Sequence Edits at a Helical Interface with a Bacterial Carbonic Anhydrase

The target is a carbonic anhydrase from Propionibacteriales, shown here as a sequence that may be one domain of the protein. The binder is a 68-residue minibinder.

Target sequence: MTQDLTSSRPRPPEGFADLIAANRRYSISFPHGFDGIAHAGVLILTCMDSRLEPLEMFGLFLGEAKILRTAGGRLTDAGLAAMVMGVHKLRVNRILIVPHTSCAAASKTEEEMRATIEEIAGVEVGDFRFGVDPDQLGRLREDVDAVRAHPLIGPFAEVGGFLYNVETGQVEQIC

Starting binder sequence: RFEGLSDSVKQVIRDILKDIPEFTSARIIQDFIFSNFQLSKEDFLILAAIFRRYLATGDVDFLRRLLD

Predicted structure:
Amino acid sequence: MTQDLTSSRPRPPEGFADLIAANRRYSISFPHGFDGIAHAGVLILTCMDSRLEPLEMFGLFLGEAKILRTAGGRLTDAGLAAMVMGVHKLRVNRILIVPHTSCAAASKTEEEMRATIEEIAGVEVGDFRFGVDPDQLGRLREDVDAVRAHPLIGPFAEVGGFLYNVETGQVEQIC
Amino acid sequence: RFEGLSDSVKQVIRDILKDIPEFTSARIIQDFIFSNFQLSKEDFLILAAIFRRYLATGDVDFLRRLLD
């Protein structure tokens, strides 16, 4: 296999056709009638990392939880708004914030990530914020504290911070 | 809480119990249910809560008792 030294992966000539074809098979026996309620009362904010399967890793079924994913599992303004909606419209009463081990978003500072992306892309990033931070557990505690302190969330839901180990599949509660 | 289970719910439990070692995850159980049964949303969510407890505890006898 010859390693490609370019900054980007060639786009496949078929575009999205394989994904659409797979969706056709998925939909043949698809159940209907589900609503958007979190029927186990759970909302999970976790990383976008492909090694994570948020429902599966907590033994949750279709319809049981709301899932939010960001780089590094970091709280964002959009995530916070989704948590408020989850608590008050979708019956969420337990919120888990779950970063993971060996996370790219915890390997660099904002400055380092910016420099890396600018070098690869050949364009300036500007004032864009990635939400990365090497102090992963510090940011986890900060994000959990912010959610707990929110007047529309904290009185209505239990909030916890967890670390998922991509080597073992185990979760440890940090806060 | 798990009283008055429908015949459909009980049949799913019976079928899964026949080969319980194969049902090691929520996705496997869910895919089996959707492939083999036409359930109401309510019945599926009851089964989801039942099997979430089974997956959390490993308690096969819990499942058996629901059929009594």
């Amino acid at each position: 296999m010859t390693q490609d030294l370019t900054s980007s992966r060639p786009r496949p000539p078929e575009g999205f056709a394989d994904l659409i074809a797979a969706n056709r098979r998925y939909s043949i026996s698809f159940p209907h009638g589900f609503d958007g309620i979190a029927h186990a009362g759970v909302l999970i904010l976790t990383c976008m990392d492909s090694r994570l399967e948020p429902l599966e890793m907590f033994g949750l079924f279709l319809g049981e939880a709301k899932i939010l994913r960001t780089a590094g599992g970091r709280l964002t303004d959009a995530g916070l708004a989704a948590m408020v909606m989850g608590v008050h419209k979708l019956r969420v009463n337990r919120i888990l914030i779950v970063p993971h081990t060996s996370c790219a978003a915890a390997s660099k500072t904002e400055e380092e990530m910016r420099a890396t992306i600018e070098e690869i892309a050949g364009v300036e990033v500007g004032d864009f914020r990635f939400g990365v931070d090497p102090d992963q557990l510090g940011r986890l505690r900060e994000d959990v504290d912010a959610v707990r302190a929110h007047p529309l969330i904290g009185p209505f839901a239990e909030v916890g911070g967890f670390l998922y180990n991509v080597e073992t599949g185990q979760v440890e509660q940090i806060c | 809480r798990f009283e008055g289970l429908s015949d459909s719910v009980k049949q799913v439990i019976r079928d899964i119990l026949k080969d319980i070692p194969e049902f090691t995850s929520a996705r496997i159980i869910q895919d089996f249910i959707f492939s083999n049964f036409q359930l109401s949303k309510e019945d599926f969510l009851i089964l989801a809560a039942i099997f979430r407890r089974y997956l959390a505890t490993g308690d096969v006898d819990f499942l058996r008792r629901l059929l009594d």

The site on the target is made mostly of loops. Target residues F61 and L62 form its greasy centre, with P31, G33 and F34 on one side and G59 on another. Three acidic target residues, E53, E56 and E64, lie around them. The binder meets this surface with helices 2 and 3. In the starting model, binder residues I29, F44, F51 and L55 all pack on target F61, while binder R27 and R52 form salt bridges with target E53 and E64. Both the structures and the outcomes below are computed; no effect on binding has been measured in a laboratory. Each round edits the parent sequence, the best design so far.

1. The first round makes the edit F37→H in a binder loop. Provided F37→H is present, the binder's hold on the target is predicted to stay as it was. Neither the phenylalanine nor the histidine has a steady contact with the target, so the change in side chain probably has little to act on. The parent sequence is unchanged.

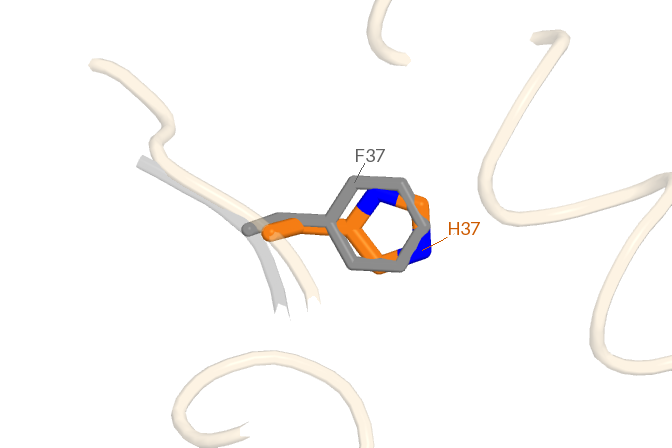
Close-up of F37→H, with the old side chain in gray and the new one in orange; no target residue, which would be blue, is close enough to be drawn. The close-ups each come from a single predicted structure, whose polar contacts are dashed; only those that persist from model to model count as bonds in the text.

2. This round joins A26→V + F34→Y, both on binder helix 2. In the A26→V + F34→Y variant, the predicted interaction with the target is weakened. V26 keeps the packing of A26 on target G59 and F61 and adds L60. Y34 still packs on target P31 but loses L62, and binder Q30 loses L62 as well. The thinner packing on L62 may contribute, though the round cannot separate the two edits. The parent sequence stays.

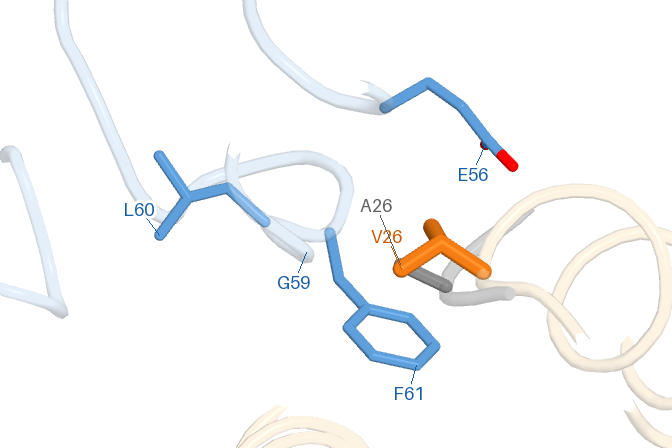
Close-up of A26→V beside target residues E56, G59, L60 and F61.

3. The edit here is A48→L, on binder helix 3. For the A48→L variant, predicted affinity for the target falls far below that of the parent sequence. A48 packs on target F61 and E64; with leucine, the model no longer settles on a trustworthy placement, so no new contacts can be read. A likely reason is size: the larger side chain may not fit where alanine does. The edit is not carried forward.

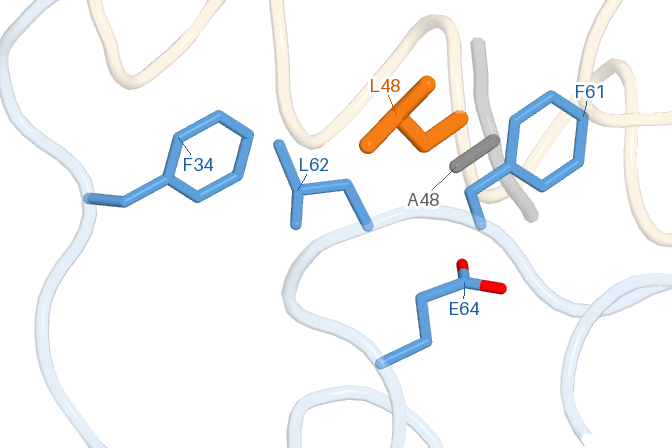
Close-up of A48→L beside target residues F34, F61, L62 and E64.

4. Two helix 2 edits are made together, A26→Y + I29→L. Applied to this binder, the pair is predicted to be severely detrimental to binding the target. In the parent sequence, A26 packs on target G59 and F61, and I29 packs on F61. The variant's pose is too uncertain to show what replaces those contacts. The bulk of tyrosine at position 26 is a plausible cause, but neither edit is tested alone here. The parent sequence stays.

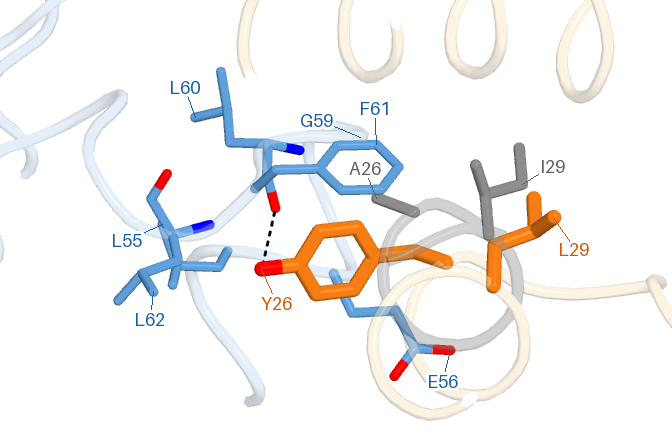
Close-up of A26→Y + I29→L beside target residues L55, E56, G59, L60, F61 and L62.

5. The edit is L55→Q, on binder helix 3. If the binder takes on L55→Q, its engagement with the target will likely be impaired. L55 packs on target F61, whereas Q55 makes only a marginal contact with target G59. Binder F51 also loses its packing on F61, while binder R52 gains packing on target L60. The inferred reason is that a polar side chain is a poor substitute for a greasy one against an aromatic ring. The parent sequence stays.

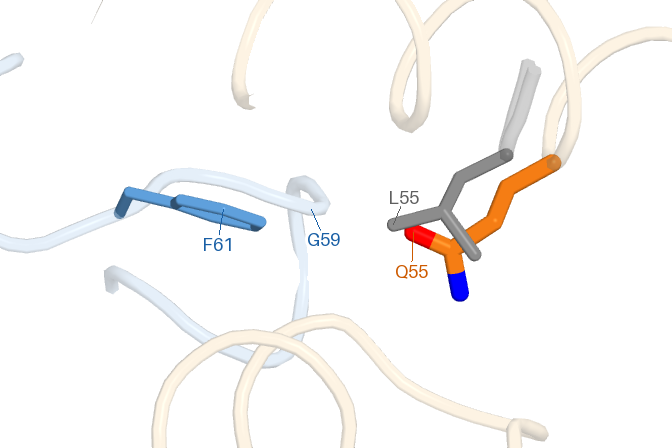
Close-up of L55→Q beside target residues G59 and F61.

6. This round pairs R27→F on binder helix 2 with A48→M on helix 3. Provided R27→F + A48→M is present, the binder's hold on the target is predicted to loosen greatly. R27 begins with a side-chain salt bridge to target E53 and a backbone hydrogen bond to E56; A48 packs on target F61 and E64. No reliable interface is modelled afterwards. Lost charge at 27 and added bulk at 48 could each be harmful, and the round does not divide the blame. The parent sequence stays.

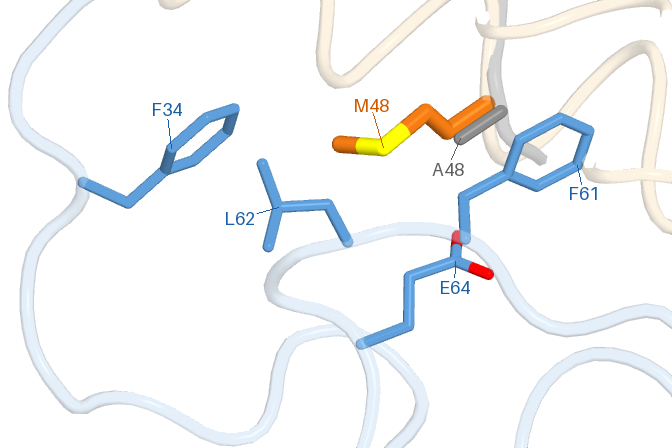
Close-up of A48→M beside target residues F34, F61, L62 and E64.

7. The edit is R52→Y, on binder helix 3. In the R52→Y variant, the predicted interaction with the target is drastically weakened. R52 forms a salt bridge with target E64. Tyrosine carries no positive charge to replace it, which probably matters beside an acidic residue, although the binding pose is too poorly defined to show where Y52 goes. The parent sequence keeps its arginine.

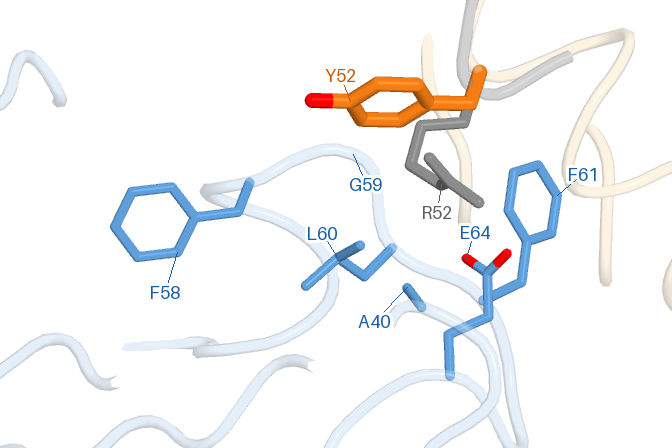
Close-up of R52→Y beside target residues A40, F58, G59, L60, F61 and E64.

8. The edit is F34→I, on binder helix 2. For the F34→I variant, predicted affinity for the target stays level with the parent sequence. The phenylalanine packs on target P31 and L62; the isoleucine keeps P31 and gives up L62. Both side chains are greasy, and that shared character may be enough at this position. With no predicted gain, the edit is not carried forward.

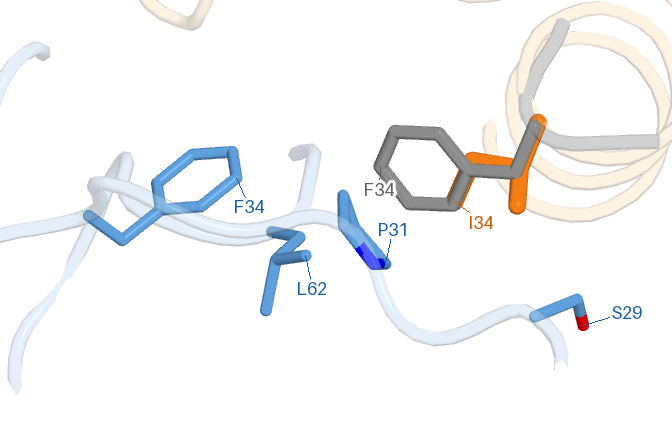
Close-up of F34→I beside target residues S29, P31, F34 and L62.

9. The edit is K41→I, on binder helix 3. Applied to this binder, K41→I is predicted to be beneficial for binding the target. K41 packs on target G33 and F34 and forms a salt bridge with D35. I41 gives up that bridge, keeps both packing contacts and adds target H32. It appears that greasy packing serves this position better than the charge pair. I41 enters the parent sequence.

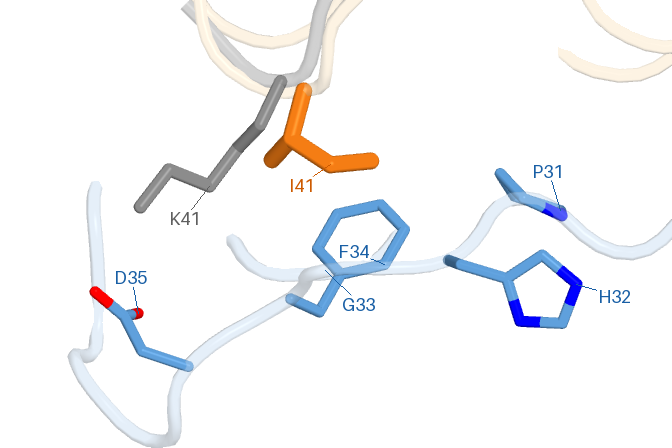
Close-up of K41→I beside target residues P31, H32, G33, F34 and D35.

10. This round combines A26→M on binder helix 2 with I41→V on helix 3. If the binder takes on A26→M + I41→V, its engagement with the target will likely be impaired. M26 still packs on target G59 and F61; V41 keeps G33 and F34 but loses H32. Elsewhere, binder R27 exchanges its backbone hydrogen bond to target E56 for a salt bridge with the same residue, S25 loses its hydrogen bond to E56, and A48 loses its packing on E64. Binder I33 gains packing on F61. These mixed changes do not clearly explain the result, and the edits are not separated. The parent sequence keeps A26 and I41.

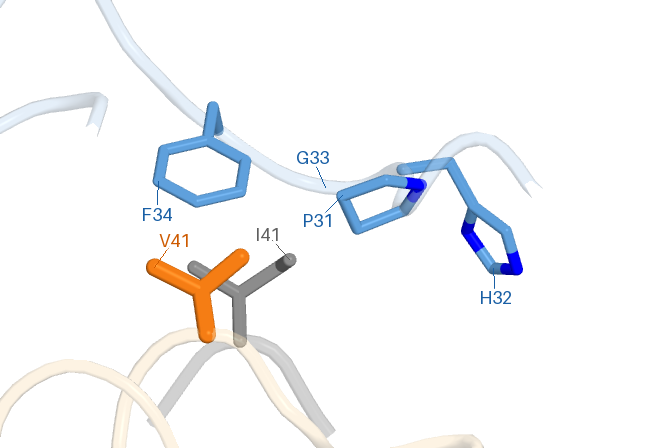
Close-up of I41→V beside target residues P31, H32, G33 and F34.

11. The edit is F44→Y, on binder helix 3. Provided F44→Y is present, the binder's hold on the target is predicted to tighten. In the current parent sequence, F44 packs on target F34 and F61. Y44 keeps F34, loses F61 and gains a side-chain hydrogen bond to the backbone of target L62. Tyrosine is still aromatic but adds a polar group, and the new bond plausibly outweighs the lost packing. Y44 joins I41 in the parent sequence.

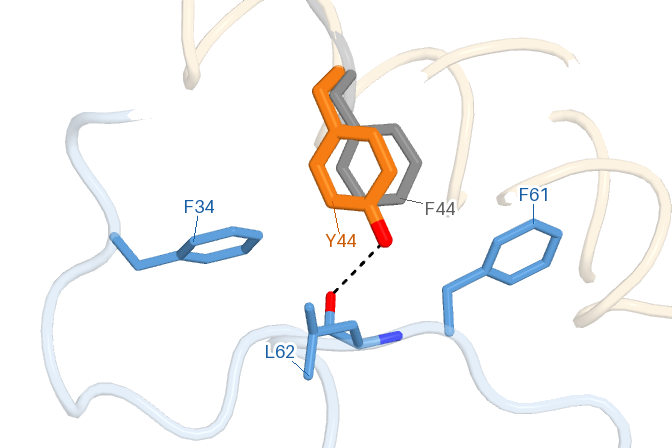
Close-up of F44→Y beside target residues F34, F61 and L62.

12. The edit is L45→F, on binder helix 3. In the L45→F variant, the predicted interaction with the target is preserved, neither stronger nor weaker. L45 packs only on target H39; F45 reaches F34, H39, G63 and E64. The larger aromatic ring explains the wider reach, but the contacts do not show why it brings no predicted gain. The parent sequence keeps L45.

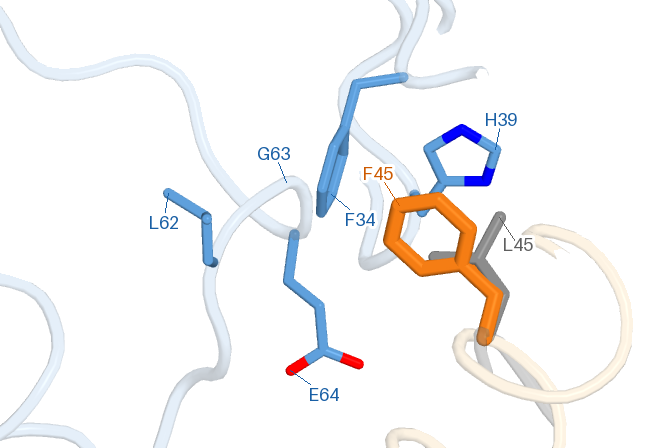
Close-up of L45→F beside target residues F34, H39, L62, G63 and E64.

13. The edit is E42→K, on binder helix 3. For the E42→K variant, predicted affinity for the target stays level. Neither side chain has a steady contact with the target, so even a reversal of charge seems to matter little here. Binder I41 gains packing on target P31, without a visible benefit. The parent sequence stays.

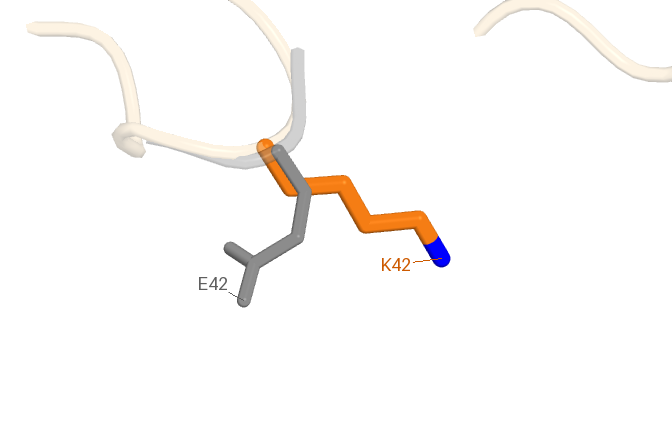
Close-up of E42→K; no target residue is close enough to be drawn.

14. The edit is A48→T, on binder helix 3. Applied to this binder, A48→T is predicted to be detrimental to binding the target. T48 keeps the packing on target F61 and E64 and even adds a hydrogen bond to E64, so the contacts alone do not account for the decline. Threonine is larger than alanine, and limited room at this position is a possible reason. The parent sequence keeps A48.

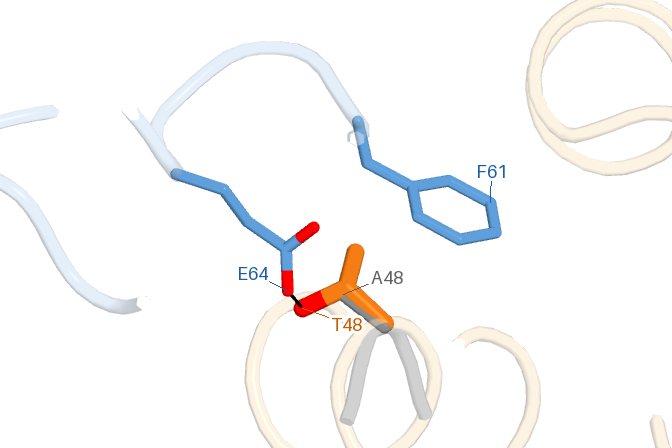
Close-up of A48→T beside target residues F61 and E64.

15. This round joins S25→R, in a binder loop, with L45→F on helix 3. If the binder takes on S25→R + L45→F, its engagement with the target will likely be enhanced. S25 has a hydrogen bond to target E56; R25 packs on that residue instead. F45 packs on target F34, H39 and G63, where L45 reaches only H39. Since L45→F alone leaves the same parent sequence level, the gain seems to need S25→R, perhaps because a positive charge suits the acidic E56. S25→R is not tested alone, so a joint effect remains possible. Both edits enter the parent sequence.

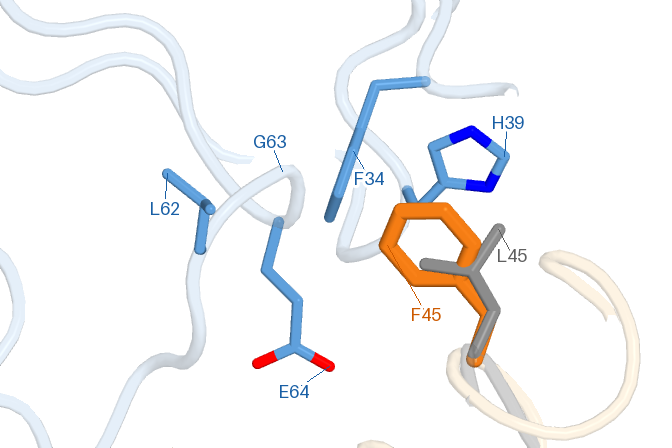
Close-up of L45→F beside target residues F34, H39, L62, G63 and E64.

16. This round makes Q30→E + F34→W, both on binder helix 2. Provided Q30→E + F34→W is present, the binder's hold on the target is predicted to loosen. E30 keeps its packing on target F61 and its side-chain hydrogen bond to the backbone of L62, but no longer packs on L62. W34 keeps target P31, gains F34 and loses L62. A negative charge at position 30 may sit poorly in a site rich in acidic residues, though the two edits are not separated. The parent sequence keeps Q30 and F34.

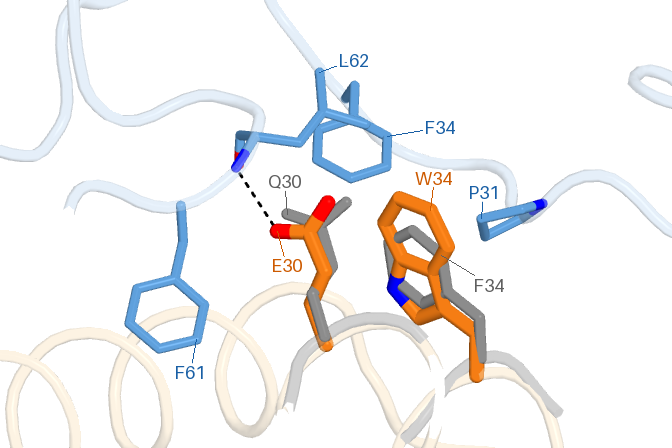
Close-up of Q30→E + F34→W beside target residues P31, F34, F61 and L62.

The best design is therefore the parent sequence from round 15, which carries S25→R, K41→I, F44→Y and L45→F. It is predicted to bind far better than the starting sequence, through a confidently modelled interface.

Final binder sequence: RFEGLSDSVKQVIRDILKDIPEFTRARIIQDFIFSNFQLSIEDYFILAAIFRRYLATGDVDFLRRLLD

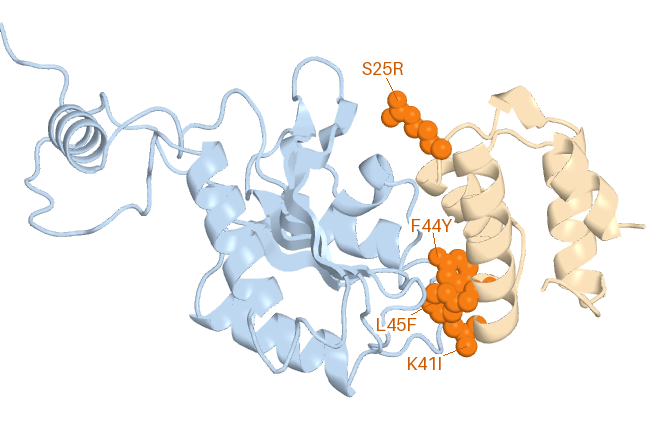
The whole final complex, with the target in pale blue, the binder in pale orange and the side chains that differ from the start as orange spheres.

What this target wants from a binder, as far as the predictions go, is a greasy helical face framed by positive charge. Binder position 55 favors a greasy side chain against target F61, and glutamine is best avoided there. Position 41 favors isoleucine over lysine against target G33 and F34; valine is less certain, having been tried only alongside A26→M. Position 44 favors tyrosine, which combines aromatic packing with a hydrogen bond to the backbone of L62.

Position 48 favors alanine: leucine and threonine are each predicted to be worse alone, and methionine fares badly in a pair. Alanine is also the safer choice at position 26, although every larger residue there was tested together with another edit. Position 52 needs arginine opposite target E64. Arginine also looks well suited to position 27, near E53 and E56, and to position 25, beside E56, but the evidence at both comes from paired edits.

Position 34 accepts phenylalanine or isoleucine, while tyrosine and tryptophan remain unresolved. Position 45 tolerates leucine or phenylalanine. Keeping glutamine at position 30 is prudent, with the case against glutamate still open. Positions 37 and 42, which lack steady contacts with the target, offer little leverage in the edits tried.